# Designing a minibinder against Spo0A from Blautia massiliensis

The target is the sporulation initiation factor Spo0A C-terminal domain-containing protein from Blautia massiliensis, or possibly one domain of it.

Target sequence: MRKSVGKILRKCHLNSKYKGYLYIQDSVDIIISCIENDKTTYITKDIYPVIAHRYNSTISSVEASIRHTIYRCWDGNKSYVCEILGYDASKCPSNAEFLNALALYSNYDD

Starting minibinder sequence: MSKSEKEFEELIKLKLSYVRFANRLSKKSSKSISELRAGIQAILQAVFGLKRFAKREKLSPAERREIRRIVRMARRVFRRLDRLLQELSQ

Here is the predicted structure of the unmutated complex.
């Protein structure tokens, strides 16, 4: 059974009152939906514009909010971020690195 | 060979080719951020395609074991590519 992205982010002390929390959840859904339709996913073409439109925001604001939220996860629970990534990262992952890893991690059955 | 078994074999061949492509990229001496991203996308497409097929179809225990084996291999390649991307991206 797939792990909930929401449950994963709550382990990083986040909740739905944070814009970045909502954006990351939606980003993972877009990644999975694109894959299920045999489409390549480009973060700047396929994720940020969709989220910016959905939340009546800008692409740059969406990018920054996701970036900031990932930094918070990294600062607050680095070991769990490394578990999501699957390796002992030396620095905070980029948005793309984290979102792709999270998509795969959230789809892990056992 | 039944229709389901033929579809399984064709799917395995296709998704394994994605994993092999990504694995070759991970081992190149000179690779770009764009190439690493393509490899990561190929891995994601392989894993989710196999899992979707396994949910949709009634598979034998042997077929399910083969899918799990390929998914484990794909996850190892994914982790290597993602680490390389982090190292390249500063």
């Amino acid at each position: 059974m797939r792990k909930s992205v929401g449950k994963i982010l709550r382990k990083c002390h986040l909740n739905s009152k944070y814009k970045g929390y909502l954006y990351i959840q939606d980003s993972v859904d877009i990644i999975i939906s694109c894959i299920e339709n045999d489409k390549t996913t480009y973060i700047t073409k396929d994720i940020y514009p969709v989220i910016a439109h959905r939340y009546n925001s800008t692409i740059s604001s969406v990018e920054a909010s996701i970036r900031h939220t990932i930094y918070r996860c990294w600062d607050g629970n680095k070991s769990y971020v490394c578990e999501i990534l699957g390796y002992d990262a030396s620095k905070c992952p980029s948005n793309a690195e984290f979102l792709n890893a999270l998509a795969l991690y959230s789809n892990y059955d056992d | 060979m039944s229709k389901s078994e033929k579809e399984f074999e064709e799917l395995i061949k296709l998704k394994l080719s994605y994993v092999r492509f990504a694995n070759r990229l991970s081992k190149k001496s000179s690779k770009s951020i764009s190439e690493l991203r393509a490899g990561i996308q190929a891995i994601l497409q392989a894993v989710f395609g196999l899992k979707r097929f396994a949910k949709r179809e009634k598979l034998s225990p042997a077929e399910r074991r083969e899918i799990r084996r390929i998914v484990r291999m794909a996850r190892r390649v994914f982790r290597r590519l993602d680490r390389l991307l982090q190292e390249l991206s500063q």

Nothing here is measured in an assay, and every structure and effect on binding is a computed prediction.

## Step 1

With the starting design as the parent sequence, placing histidine at binder Phe48 and glutamate at Asp82 keeps predicted affinity near baseline. His48 gives up phenylalanine's packing on target Ile32 and Asn107 but hydrogen-bonds to target Glu36. Glu82 trades contact with target Tyr87 for a hydrogen bond to target Asn100. The pose shifts, and gains and losses appear to cancel. Neither substitution is kept.

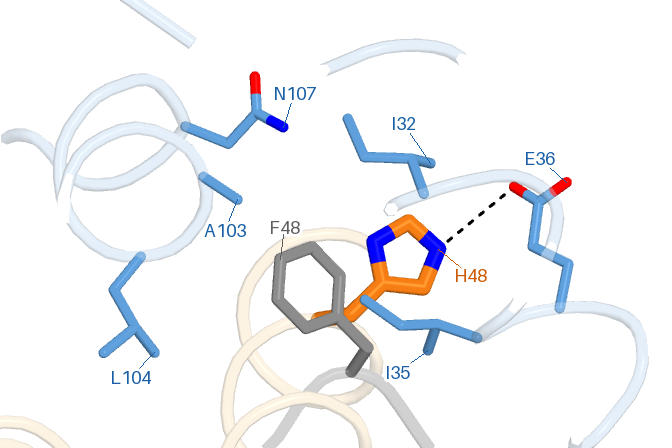
Histidine (orange) in place of binder Phe48 (gray), with target residues including Ile32, Ile35 and Glu36 in blue. Here and below, any dashes link polar atoms that lie close in one sampled model; the text counts only contacts that most of the models share.

## Step 2

The binder takes histidine in place of Gln45, lysine in place of Asp82, and glutamate in place of both Leu85 and Gln90, and predicted binding worsens. No reliable pose emerges. In the parent sequence, Leu85 rests against target Glu97, so a glutamate there may bring like charges together, though any of the substitutions could contribute. All are discarded.

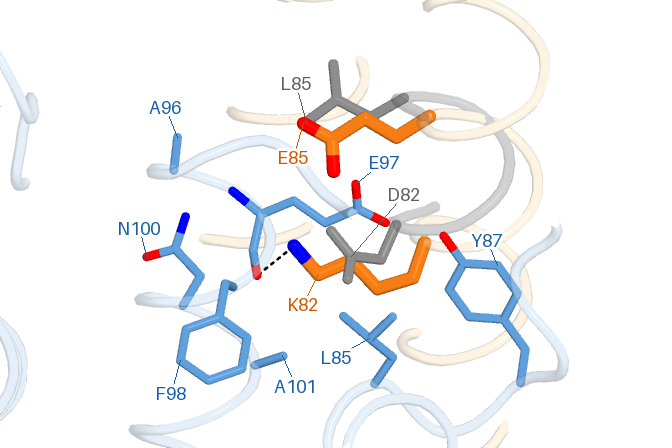
Lysine in place of binder Asp82 and glutamate in place of Leu85, with target Tyr87, Glu97 and Asn100.

## Step 3

Following substitution of leucine in place of binder Phe48, the complex shows impaired predicted binding. Phenylalanine lies against target Ile32, Ile35 and Asn107, and the smaller leucine may cover that patch less well in this background. The variant's placement is too uncertain to confirm this, and the parent sequence stands.

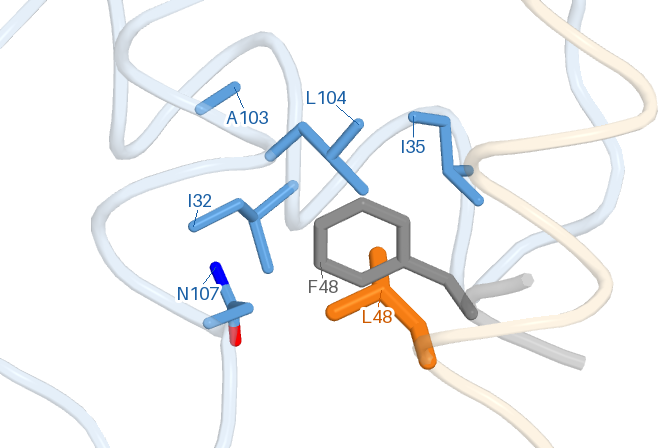
Leucine in place of binder Phe48, with target Ile32, Ile35 and Asn107.

## Step 4

Lysine in place of binder Arg83 seems to enhance predicted affinity. This third-helix position still packs against target Tyr87 but loses its hydrogen bond to the backbone of target Asp88. Elsewhere, binder Lys51 gains a salt bridge with target Asp109. That pairing may help, although the local contacts do not explain the gain. This variant becomes the parent sequence.

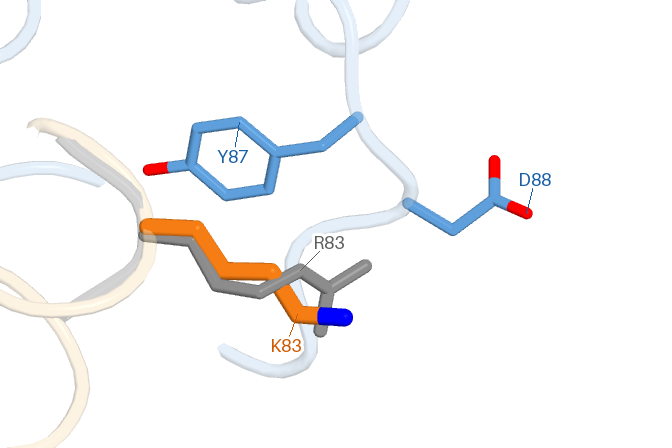
Lysine in place of binder Arg83, with target Tyr87 and Asp88.

## Step 5

Against the target, a binder with glutamate in place of Lys15 and arginine in place of Leu44 is predicted to perform far worse than the parent sequence. It has no dependable pose. Lys15 makes no lasting contact in the parent, whereas Leu44, on the second helix, sits against target Ile35 and Leu104. Burying a charge on those nonpolar side chains is a plausible cost. Both substitutions are dropped.

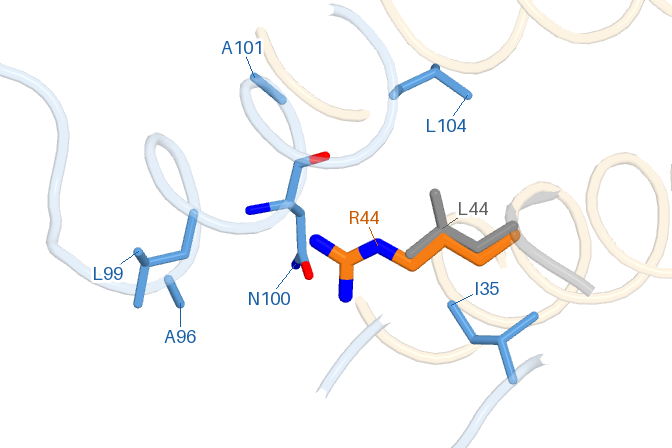
Arginine in place of binder Leu44, overlaid on the earlier pose, with target Ile35, Asn100 and Leu104.

## Step 6

When the binder receives leucine in place of Phe48, isoleucine in place of Arg79, glycine in place of Asp82 and phenylalanine in place of Gln86, predicted affinity rises. Leu48 holds on to target Ile32, Ile35 and Asn107. Ile79 extends its position's packing from target Gly86 to Tyr87, and Gly82 removes a negative charge beside target Glu97. Phe86 gives up glutamine's hydrogen bonds but still leans on target Lys91, to which binder Gln90 gains a hydrogen bond.

A less charged, more hydrophobic third helix may suit this loop, but no substitution can be credited individually. Leu48 is unfavorable alone in step 3, so its effect either depends on context or is outweighed here. All four enter the parent sequence.

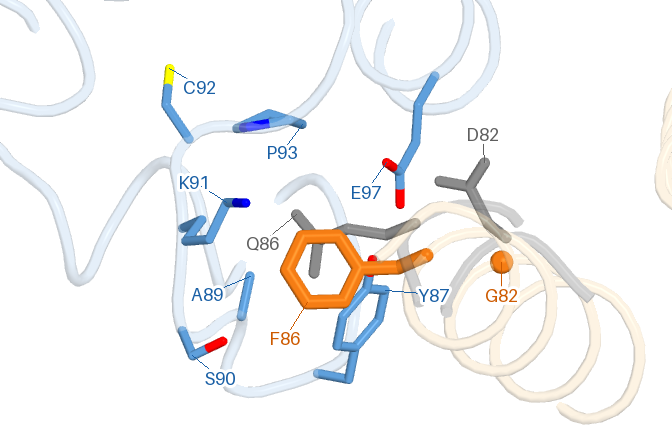
Phenylalanine in place of binder Gln86 and glycine in place of Asp82, with target Tyr87, Lys91 and Glu97.

## Step 7

With the updated parent sequence as the baseline, methionine in place of binder Ile43 and Leu48, alanine in place of Leu44 and serine in place of Phe78 sharply lower predicted affinity. Leu44 and Phe78 both cover target Asn100 and Leu104 in the parent. Shrinking them together probably hollows out the interface, though the variant cannot be placed with confidence. It is set aside.

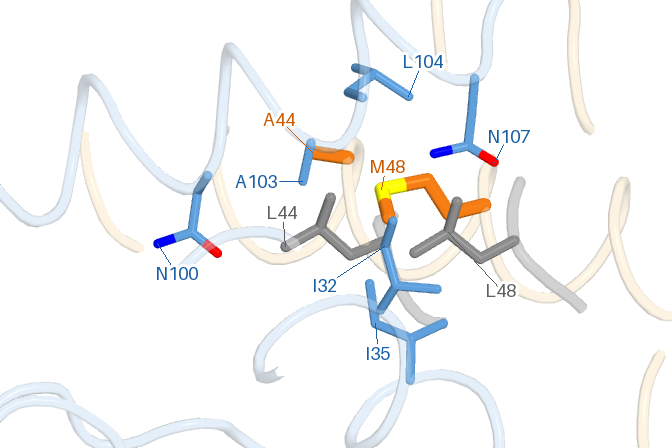
Methionine in place of binder Leu48 and alanine in place of Leu44, with target Ile32, Ile35 and Leu104.

## Step 8

The binder takes phenylalanine in place of Lys51, serine in place of Arg75, and methionine in place of both Lys55 and Phe78, and predicted binding worsens greatly. No clear pose results. Phenylalanine cannot supply lysine's side-chain hydrogen bond to the backbone of target Asn107, serine is probably too short to reach target Tyr108, and methionine removes the ring lying over target Ala101 and Leu104. Any of these could matter, and none is retained.

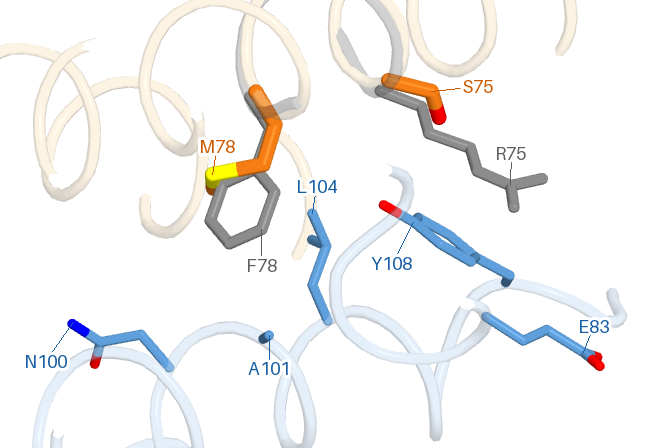
Methionine in place of binder Phe78 and serine in place of Arg75, overlaid on the earlier pose, with target Ala101, Leu104 and Tyr108.

## Step 9

Following substitution of glutamate in place of binder Val47, glutamine in place of Arg52, arginine in place of Lys55 and lysine in place of Arg75, the complex shows severely impaired predicted binding. Its arrangement is unresolved. Val47 touches target Leu104, an unlikely partner for a carboxylate, while Gln52 removes a positive charge beside target Glu36. The parent sequence is unchanged.

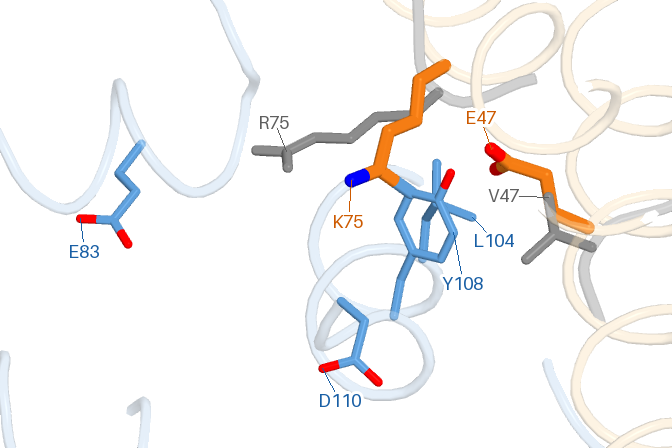
Lysine in place of binder Arg75 and glutamate in place of Val47, with target Leu104 and Tyr108.

## Step 10

Phenylalanine in place of binder Leu44, together with valine in place of Lys83, seems to diminish predicted affinity greatly. Neither has a trustworthy modelled position. A rigid ring may fit poorly among target Ile35, Asn100 and Leu104, and valine lacks the long chain that lysine lays against target Tyr87. The pair is rejected.

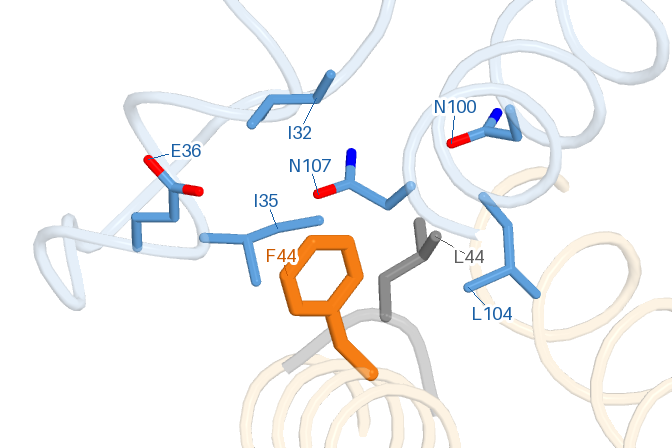
Phenylalanine in place of binder Leu44, with target Ile35, Asn100 and Leu104.

## Step 11

Against the target, a binder with valine in place of Leu44 and leucine in place of Ile79 is predicted to perform far worse than the parent sequence. Both substitutions preserve hydrophobicity, yet no convincing pose remains. Shape may be the issue: valine has less reach toward target Ile35 and Leu104, and leucine would present different branching to target Gly86 and Tyr87. Neither goes forward.

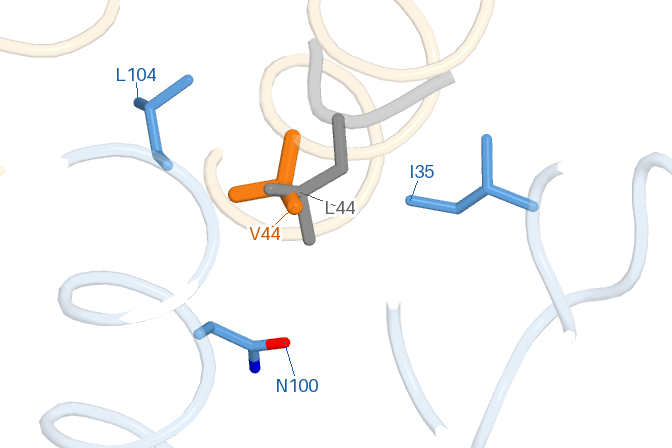
Valine in place of binder Leu44, with target Ile35, Asn100 and Leu104.

## Step 12

When the binder receives arginine in place of Glu9, valine in place of Ile12, tryptophan in place of Phe86 and asparagine in place of Gln90, predicted affinity falls. The first-helix positions, 9 and 12, have no regular target contact before or after. Trp86 still packs on target Lys91, but the shorter Asn90 loses the hydrogen bond to that lysine, which may account for part of the decline. The parent sequence stays.

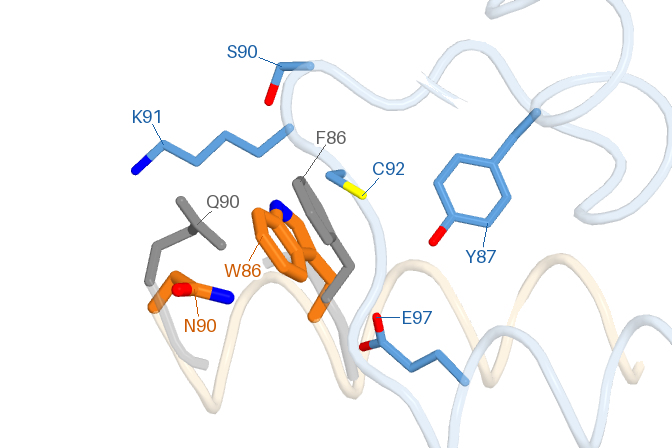
Tryptophan in place of binder Phe86 and asparagine in place of Gln90, with target Tyr87, Ser90 and Lys91.

## Step 13

With the parent sequence as the baseline, phenylalanine in place of binder Leu44 and arginine in place of Ile79 lower predicted affinity by a wide margin. The pose is again uncertain. Arginine undoes the hydrophobic contact of isoleucine with target Gly86 and Tyr87, but earlier parents accommodate it. Phe44, shared with step 10, is therefore the stronger suspect. Both are discarded.

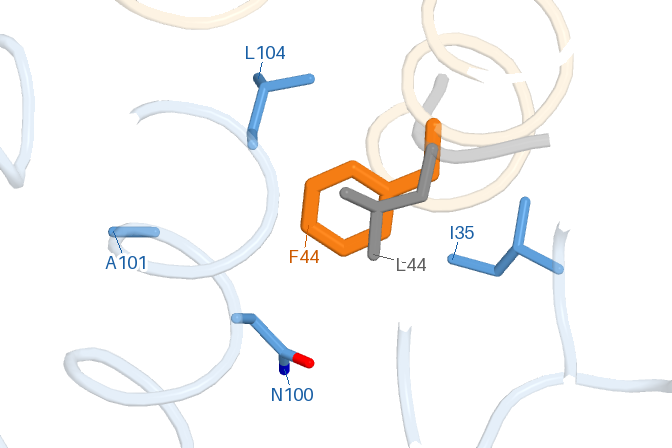
Phenylalanine in place of binder Leu44, with target Ile35, Asn100, Ala101 and Leu104.

## Step 14

The binder takes arginine in place of Leu44, leucine in place of both Gln45 and Lys51, and lysine in place of Glu66, and predicted binding worsens markedly. No credible pose is found. As in step 5, arginine would bring charge to target Ile35 and Leu104, while Leu51 lacks lysine's polar tip for bonding to target Asn107. Glu66 has no persistent target contact to lose. Nothing is carried forward.

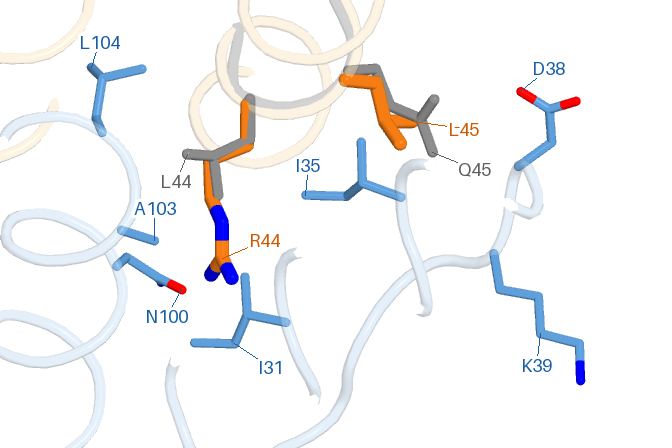
Arginine in place of binder Leu44 and leucine in place of Gln45, overlaid on the earlier pose, with target Ile35, Asp38 and Leu104.

## Step 15

Following substitution of tryptophan in place of binder Phe86, the complex shows impaired predicted binding. The larger ring moves from target Lys91 to Tyr87 and Ser90. Binder Ile79 loses its packing on target Tyr87, and binder Lys51 its hydrogen bond to target Asn107. Together with step 12, this suggests that extra ring size is unhelpful at this loop. Phenylalanine stays.

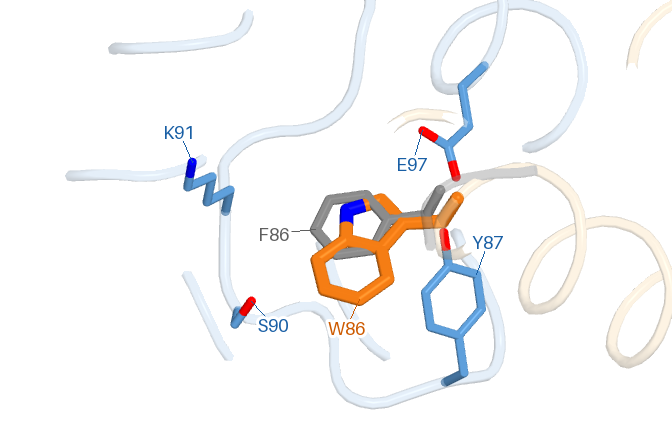
Tryptophan in place of binder Phe86, with target Tyr87, Ser90 and Lys91.

## Step 16

Methionine in place of binder Lys55, phenylalanine in place of Arg75, valine in place of Gly82 and serine in place of Lys83 seem to diminish predicted affinity steeply. The variant has no well-defined pose. It replaces the long, basic side chains lying against target Tyr108 and Tyr87, and adds a branched one near target Glu97. Their effects cannot be separated, and the parent sequence stands.

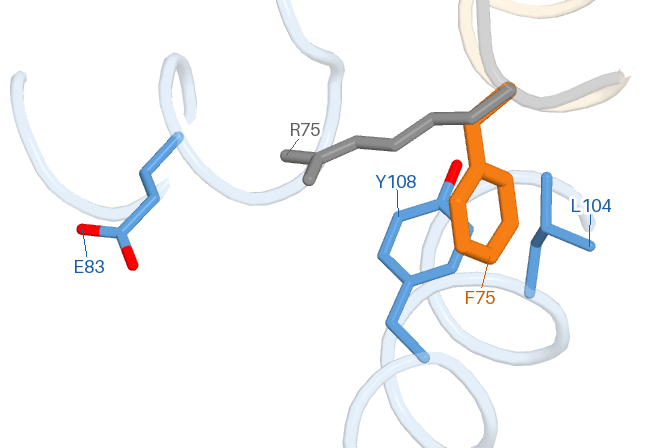
Phenylalanine in place of binder Arg75, overlaid on the earlier pose, with target Glu83, Leu104 and Tyr108.

## Step 17

Against the target, a binder with phenylalanine in place of Ile43 and lysine in place of Leu44 is predicted to perform far worse than the parent sequence. Its placement is unreliable. Ile43 only grazes target Leu104, so suspicion falls mainly on Lys44, which, like arginine, would put a charge on a largely nonpolar patch. Neither substitution is kept.

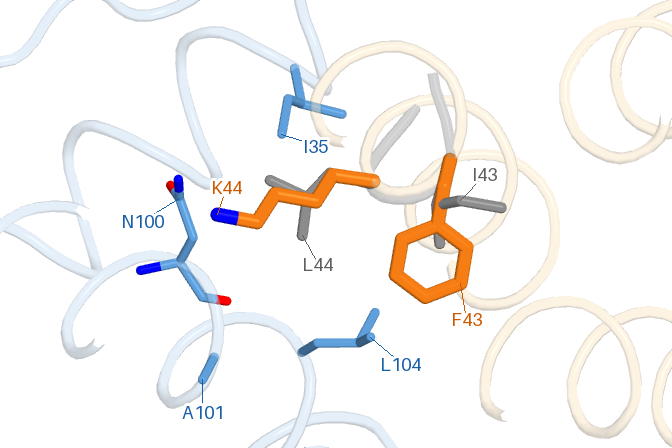
Lysine in place of binder Leu44 and phenylalanine in place of Ile43, overlaid on the earlier pose, with target Ile35, Asn100 and Leu104.

## Step 18

When lysine goes in place of binder Arg72, predicted affinity roughly holds. Neither side chain steadily engages the target, and the charge is conserved. Binder Lys51 loses its hydrogen bond to the backbone of target Asn107 at no evident cost, so that loss alone probably does not explain step 15. The parent sequence keeps arginine.

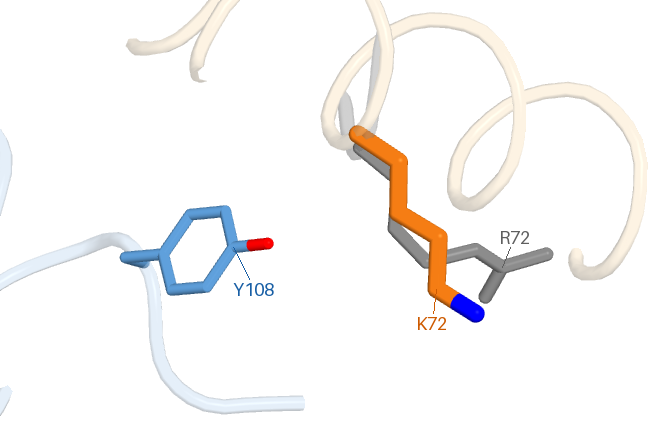
Lysine in place of binder Arg72, with target Tyr108.

## Step 19

With the parent sequence as the baseline, methionine in place of binder Leu44 and lysine in place of Gln45 greatly raise predicted affinity. Met44 releases target Ile35 but stays against Asn100 and Leu104. Lys45 keeps glutamine's packing on target Ile35, reaches target Asp38 and Thr40, and hydrogen-bonds to the threonine. The binder's first helix also joins in: Lys15 forms a salt bridge with target Asp38, and Tyr18 packs against and hydrogen-bonds to the same aspartate. Binder Arg52 loses its hydrogen bond to the backbone of target Glu36.

Methionine is nonpolar, unbranched and flexible, which may let it fit where the other replacements seem not to, while lysine complements an acidic loop. Neither is tested alone, so they share the credit, and both are kept.

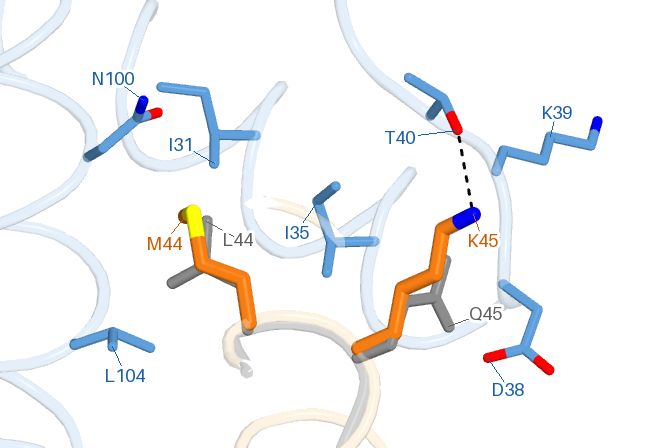
Methionine in place of binder Leu44 and lysine in place of Gln45, with target Ile35, Asp38, Thr40, Asn100 and Leu104.

## The final design

The best design overall is that of step 19, which also carries the substitutions from steps 4 and 6. Its interface is modelled with confidence, and its predicted binding is far better than that of the starting design.

Final sequence: MSKSEKEFEELIKLKLSYVRFANRLSKKSSKSISELRAGIQAIMKAVLGLKRFAKREKLSPAERREIRRIVRMARRVFIRLGKLLFELSQ

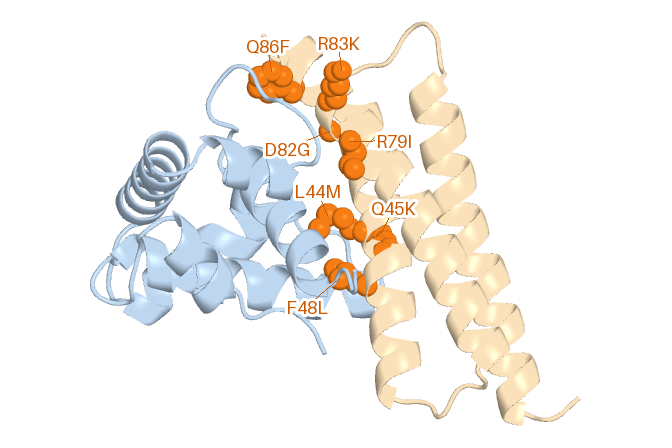
The whole final complex, with the target in pale blue, the binder in pale orange and side chains that differ from the start as orange spheres.

## What this target wants from a binder

The predictions favor a nonpolar core in which binder Met44, Val47, Leu48 and Phe78 cover the helical surface around target Ile32, Ile35, Asn100 and Leu104. Position 44 appears especially selective. Leucine and methionine are accommodated, whereas every variant with alanine, valine, phenylalanine, lysine or arginine there fares far worse, although always alongside other substitutions.

Around that core, the predictions favor basic and hydrogen-bonding side chains facing the target's acidic residues. Binder Lys15, Tyr18 and Lys45 gather at target Asp38, binder Arg52 meets target Glu36 and Asn37, and binder Lys51 pairs with target Asp109. Binder Gln41 adds a hydrogen bond to the backbone of target Thr41.

On the binder's third helix, the favored combination is Ile79, Gly82, Lys83 and Phe86 along the target loop from Gly86 to Lys91, with binder Val71 and Arg75 against target Tyr108. Lysine is preferred to arginine at binder position 83, and phenylalanine to tryptophan at 86, each on the evidence of a single substitution. More tentatively, the predictions argue against putting charge into the core, shrinking its side chains, or stripping the long, basic residues from its rim.